# Fitting a nanobody to a strand edge of ADP-ribose pyrophosphatase

An exposed β-strand offers backbone hydrogen bonds, but a binder that pairs with it must also suit the side chains around it. On this ADP-ribose pyrophosphatase from Pseudomonadota, those include tryptophans and leucines, which favor burial, and glutamates, which need water or a polar partner. Every structure and binding outcome below is computed, and none is measured.

Target: MTDSNRSTPTKHEITHRETCFKGFYQLDRLQLRHELFAGGMGPEIKRELFVRHDAVCVLPYDAKRDEVVLIEQFRVGVIGKHENPWLIEMVAGLIDKKEEPEEVAHREAQEEAGLTFNALWPITKYFPSPGGSNEFVHLYLGKCDSEGAGGLHGLVEEAEDIRVSVWSFDDAMQAVRDGRIVNAATIIAMQWLALNRAEVRGLWS

Starting nanobody: QLQLVESGGGLVQAGGSMRLSCAASRNDDINLNGWHRQAPGKQRELVAKIEGDEIIYADSVKGRFTISRDNTKNTVYLQMNSLKVEDTAVYYCAAIYRKKGFKYWGQGTQVTVSS

Numbering is sequential along each chain and follows no antibody scheme. The binder's Lys103, in the CDR3 loop, and Trp105, in the framework, pair backbone to backbone with target Leu120 and Asn118. Framework residues Gln43 and Arg44 meet target Arg107 and His106 on a nearby helix. Each step edits the current lead, which is initially this nanobody.

## The loop beside target Trp121 and Glu199

Q: Step 1. Compare the Lys100Asn/Phe102Trp variant with the current lead: which is predicted to bind more tightly?

A: The lead is. Its Lys100 and Phe102 both lie against target Trp121, and the lysine forms a salt bridge with target Glu199. The variant cannot be placed reliably, so lost charge and added bulk are only possible causes.

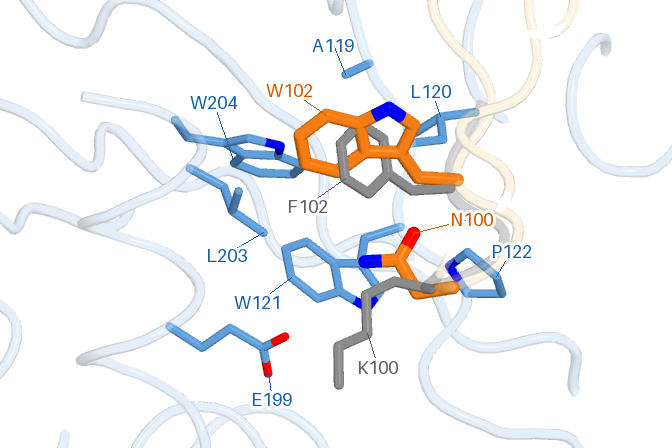
Lys100Asn/Phe102Trp near target Trp121 and Glu199, with old side chains gray, new ones orange and target residues blue. Here and below, any dashes link polar atoms that lie close in one sampled model; the discussion ignores those that don't recur across predictions.

Q: Step 2. I'm deciding whether to order Tyr97Ala/Lys100Ile. Is it expected to bind better or worse than the lead?

A: Worse; predicted binding drops. Alanine lacks the ring that touches target Leu203, and isoleucine cannot form a salt bridge with target Glu199. Either loss could matter, but the modelled complex is too uncertain to tell.

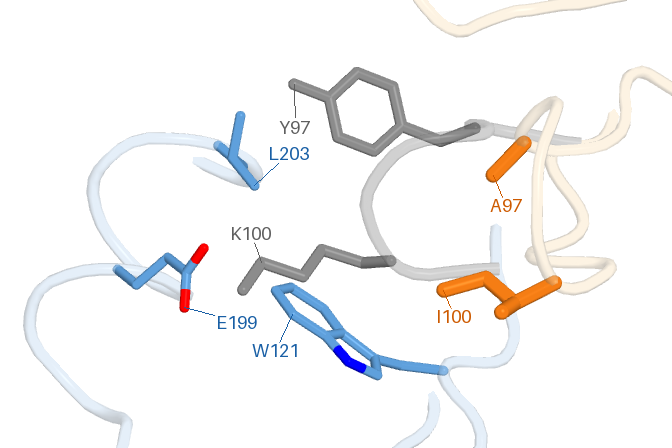
Tyr97Ala/Lys100Ile laid onto the earlier design's pose, near target Trp121, Glu199 and Leu203.

Q: Step 3. True or false: Phe102Ile/Lys103Thr weakens predicted binding.

A: False, it becomes far stronger, and both edits enter the current lead. Ile102 keeps the contact with target Trp121. Thr103 preserves the backbone pairing and replaces a salt bridge to target Glu102 with a hydrogen bond. Elsewhere, binder Tyr104 gains a hydrogen bond to target Trp204, while binder Arg44 loses its packing against target His106. The smaller, β-branched side chains may suit strand pairing, though neither edit can be credited alone.

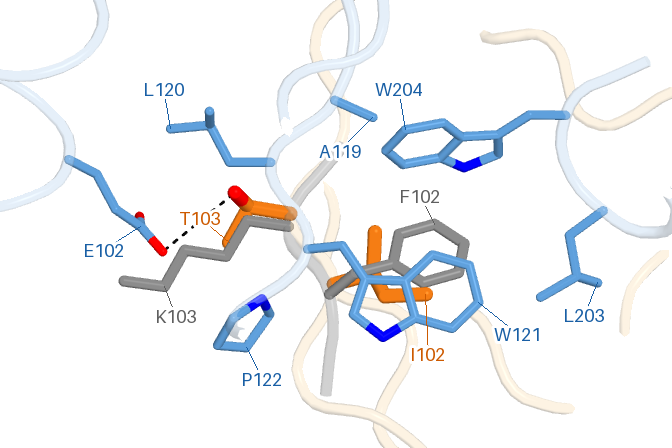
Phe102Ile/Lys103Thr near target Glu102, Leu120, Trp121 and Trp204.

## The strand edge and target Trp204

Q: Step 4. For predicted binding, is Ile102Gly/Tyr104Val an upgrade or a downgrade?

A: A large downgrade, with no dependable binding geometry. Glycine leaves no side chain to cover target Trp121. Valine cannot reproduce the tyrosine's hydrogen bond to target Trp204 and offers less surface to target Ala119. Together they probably remove too much of the interface.

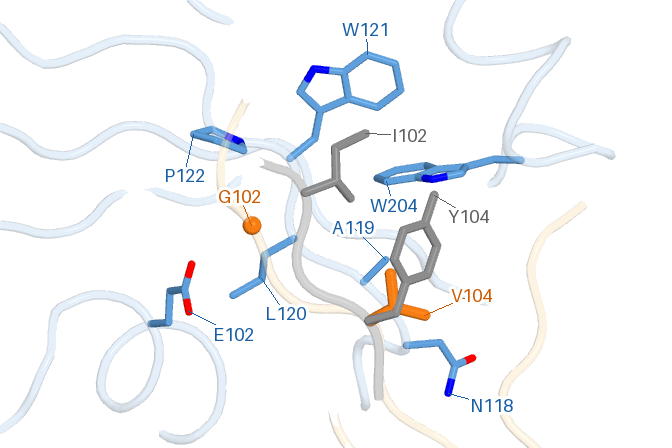
Ile102Gly/Tyr104Val laid onto the earlier design's pose, near target Ala119, Trp121 and Trp204.

Q: Step 5. Which is predicted to bind more tightly, Lys100Met/Tyr104Leu or the current lead?

A: The lead, by far. Both replacements are sizeable and hydrophobic, but they cannot supply the salt bridge to target Glu199 or the hydrogen bond to target Trp204. That suggests the polar contacts matter, although there is no trustworthy structure to confirm it.

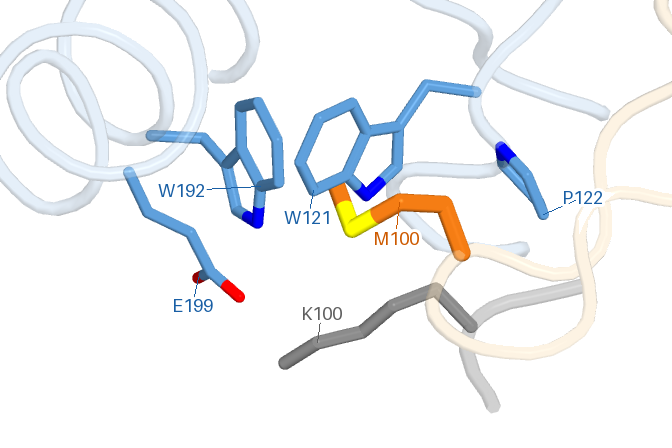
Lys100Met laid onto the earlier design's pose, near target Trp121 and Glu199.

Q: Step 6. If I order Gly101Val/Ile102Trp, should I expect better or worse binding?

A: Far worse, by prediction, and the variant finds no convincing placement. In the lead, Gly101 only grazes target Leu120 and Pro122. Valine might restrict the loop's backbone there, or tryptophan might crowd target Trp121 where isoleucine fits.

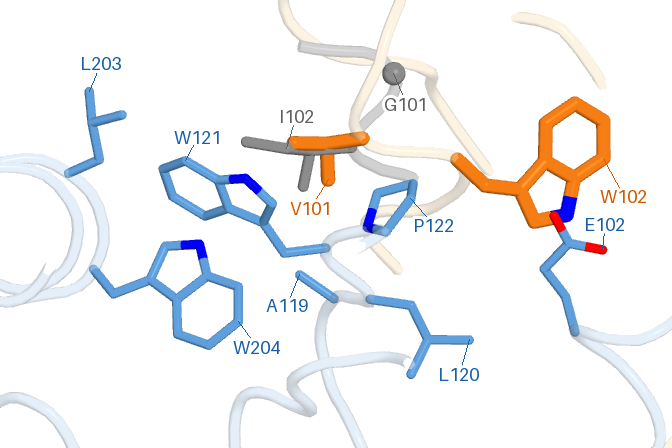
Gly101Val/Ile102Trp near target Leu120, Trp121 and Pro122.

Q: Step 7. True or false: Ile102Arg/Thr103Arg makes a weaker predicted binder.

A: True, much weaker. Arginine could in principle pair with target Glu102, but no reliable complex emerges. Long, charged side chains probably fit poorly where isoleucine covers target Trp121 and threonine hydrogen-bonds to the glutamate.

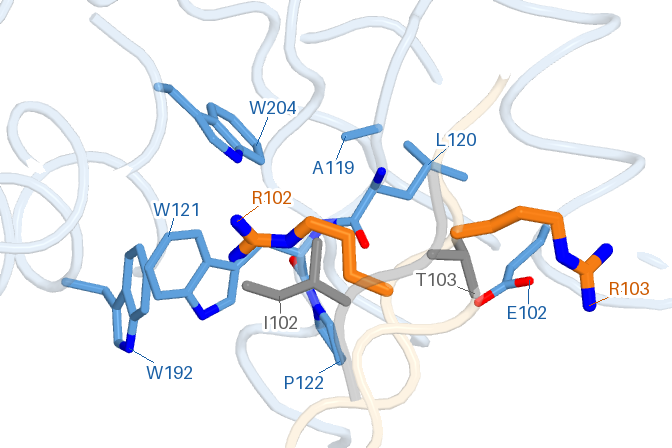
Ile102Arg/Thr103Arg laid onto the earlier design's pose, near target Glu102 and Trp121.

## The helices flanking the strand

Q: Step 8. Is Lys100Tyr/Thr103Ser a predicted upgrade or downgrade?

A: An upgrade, and both edits carry forward. Tyr100 still touches target Trp121, trades the salt bridge with target Glu199 for a hydrogen bond, and adds packing against that glutamate and target Leu203. A ring tipped with a hydroxyl seems suited to this mixed surface. Ser103 packs less against target Glu102 but keeps the threonine's hydrogen bonds. Each edit's share of the gain is unknown.

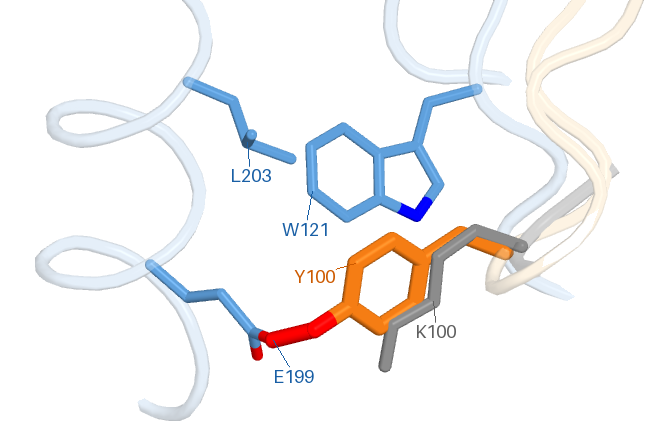
Lys100Tyr near target Trp121, Glu199 and Leu203.

Q: Step 9. Compare Ile102Val/Tyr104Ser with the current lead: which has tighter computed binding?

A: The lead does. Val102 still reaches target Trp121, but Ser104 loses the hydrogen bond to target Trp204 and only brushes target Asn118 and Ala119. Binder Tyr100 also loses its packing with target Leu203, as does binder Trp105 with target Glu102 and Leu120. New contacts from binder Gln1 and Leu2 to target Ser205 and Leu203 apparently fail to compensate.

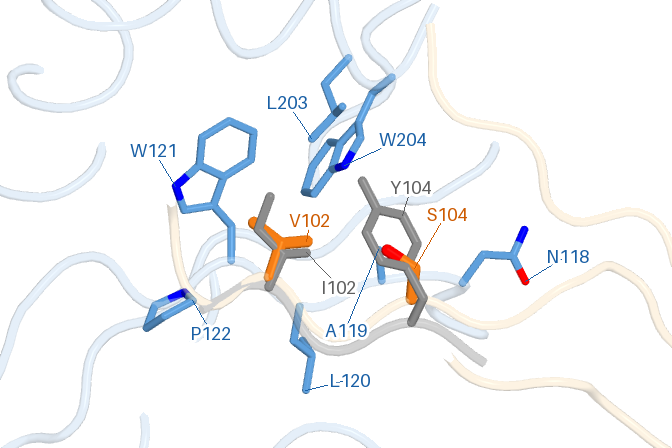
Ile102Val/Tyr104Ser near target Ala119, Trp121 and Trp204.

Q: Step 10. I'm considering Tyr100Gly/Ile102Tyr. Is its predicted binding better or worse?

A: Far worse, and its position on the target is unresolved. Glycine gives up the ring that spans target Trp121, Glu199 and Leu203. A ring at binder position 102 is apparently no substitute and may itself be too bulky.

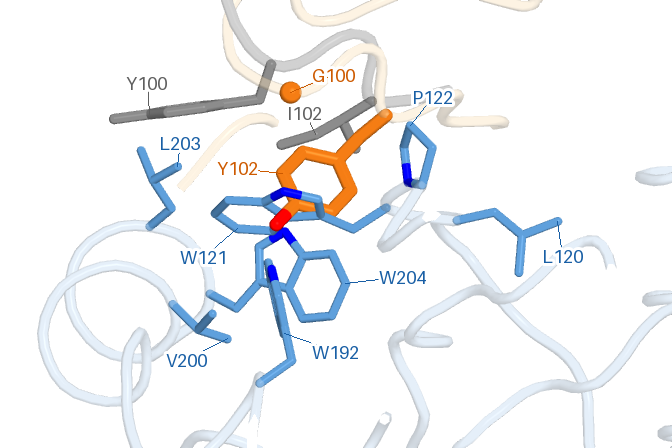
Tyr100Gly/Ile102Tyr laid onto the earlier design's pose, near target Trp121, Leu203 and Trp204.

Q: Step 11. True or false: Ile102Trp/Ser103Tyr lowers predicted affinity.

A: True, sharply. Large aromatics replace the compact residues facing target Trp121 and Glu102. Crowding could disrupt the backbone pairing with target Leu120, but the variant has no credible bound structure to inspect.

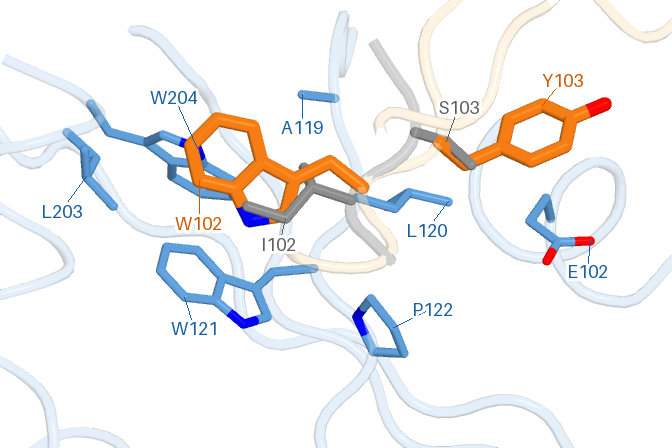
Ile102Trp/Ser103Tyr near target Glu102, Leu120 and Trp121.

Q: Step 12. For modelled binding, is Tyr100Arg/Ile102Leu an upgrade or a downgrade?

A: A large downgrade. Arg100 touches target Trp121 and restores the salt bridge to target Glu199, but loses the tyrosine's packing with that glutamate and target Leu203. Leu102 reaches target Trp204 as well as Trp121. These contacts hardly explain so large a fall.

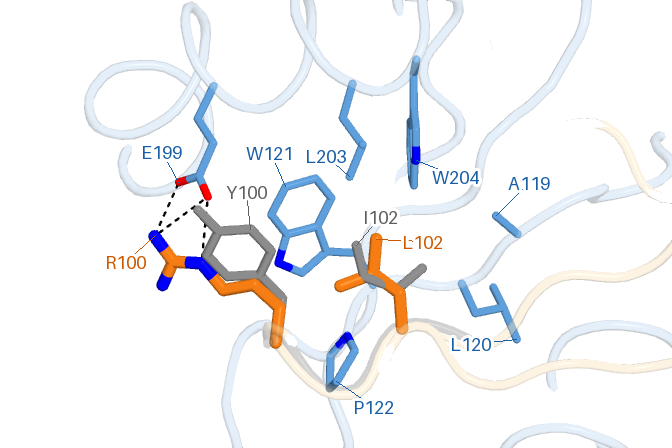
Tyr100Arg/Ile102Leu near target Trp121, Glu199, Leu203 and Trp204.

## The two faces of the paired strand

Q: Step 13. Which is expected to bind more tightly, Ile102Leu/Ser103Tyr or the current lead?

A: The lead, by a wide margin. Leu102 again adds contact with target Trp204. Tyr103 keeps the backbone pairing and rests against target Glu102, Leu120 and Tyr140, but lacks serine's hydrogen bond to the glutamate. That loss, or leucine's different branching, may outweigh the added contact.

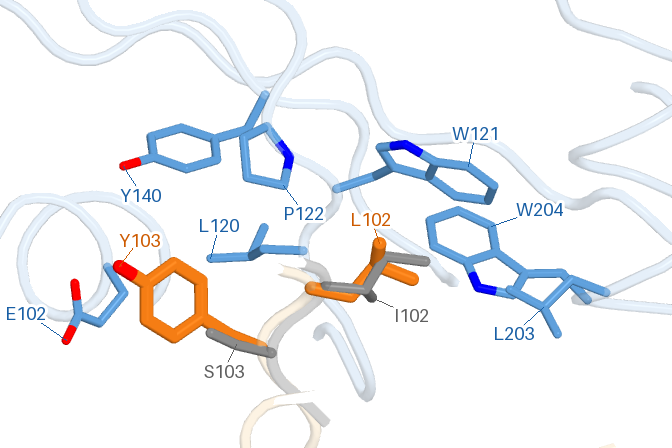
Ile102Leu/Ser103Tyr near target Glu102, Trp121, Tyr140 and Trp204.

Q: Step 14. Before I order Tyr100Gly/Gly101Trp, does it look better or worse than the lead?

A: Worse; predicted binding drops. Gly100 merely skims target Pro122, giving up the tyrosine's contacts. Trp101 engages target Leu120 and Pro122 as faintly as glycine does, so a ring one position along seems unable to replace them.

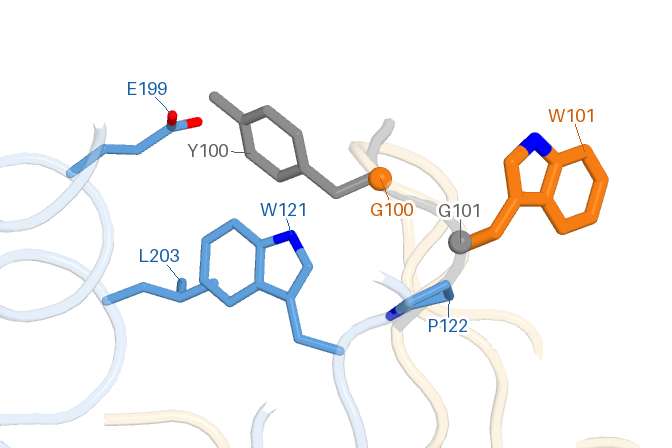
Tyr100Gly/Gly101Trp near target Trp121, Pro122, Glu199 and Leu203.

Q: Step 15. True or false: Tyr100Val/Ile102Leu weakens computed binding.

A: True, greatly. Both new residues touch target Trp121, but Val100 misses target Glu199 and Leu203, and binder Trp105 loses its packing with target Glu102. Every Leu102 variant so far fares far worse, which casts suspicion on leucine without isolating it.

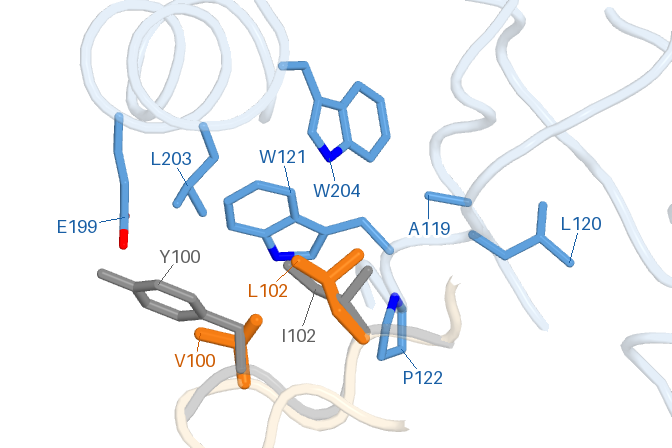
Tyr100Val/Ile102Leu near target Trp121, Glu199 and Leu203.

Q: Step 16. Is Asn31Leu/Ser103Ile an upgrade or a downgrade in predicted binding?

A: A downgrade. Binder position 31, in CDR1, makes no consistent target contact before or after. Ile103 keeps the backbone pairing but sets a nonpolar side chain against target Glu102. Losing serine's hydrogen bond is the likelier cause, though an indirect effect from CDR1 remains possible.

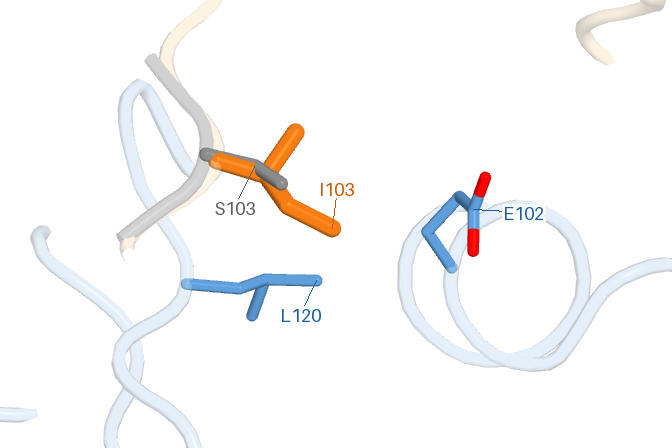
Ser103Ile near target Glu102 and Leu120.

Q: Step 17. Compare Tyr97Val/Ser103Asn with the current lead: which is predicted to bind more tightly?

A: The lead is. Asn103 preserves the hydrogen bonds to target Glu102 and Leu120, whereas Val97 no longer reaches target Leu203. The contacts point toward the missing ring, though asparagine may also carry a cost.

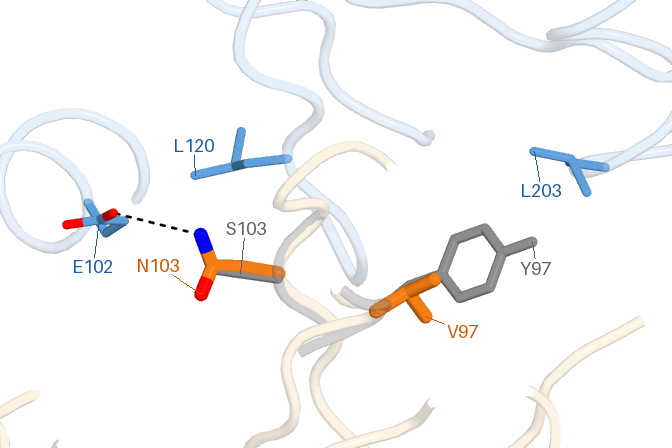
Tyr97Val/Ser103Asn near target Glu102, Leu120 and Leu203.

## The whole interface

The best design comes from step 8 and carries Lys100Tyr/Phe102Ile/Lys103Ser relative to the start. It is predicted to bind far better than the starting nanobody, with moderate confidence in its modelled interface.

Final nanobody: QLQLVESGGGLVQAGGSMRLSCAASRNDDINLNGWHRQAPGKQRELVAKIEGDEIIYADSVKGRFTISRDNTKNTVYLQMNSLKVEDTAVYYCAAIYRKYGISYWGQGTQVTVSS

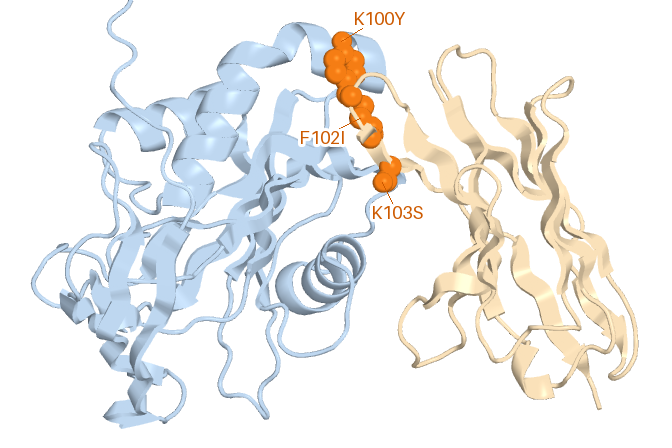
The final complex, with the target pale blue, the binder pale orange and side chains that differ from the start as orange spheres.

The predictions favor a binder whose positions 103 and 105 pair with the target backbone at Leu120 and Asn118. Binder Trp105, Gln43 and Arg44 also contact the neighboring helix, though no step tests them.

Along the paired stretch, the favored side chains are isoleucine at binder position 102, against target Trp121, and a small hydroxyl-bearing residue at 103, hydrogen-bonded to target Glu102. Tyrosines are favored around them: at 97 to reach target Leu203, at 100 to span target Trp121, Glu199 and Leu203, and at 104 to hydrogen-bond to target Trp204.

Because every step combines edits, these preferences are inferences. Within that limit, the predictions argue against shrinking those tyrosines, placing aromatics, leucine, glycine or arginine at 102, or making 103 bulky or nonpolar. They favor a close fit that preserves hydrogen bonds over simply adding charge or contact surface.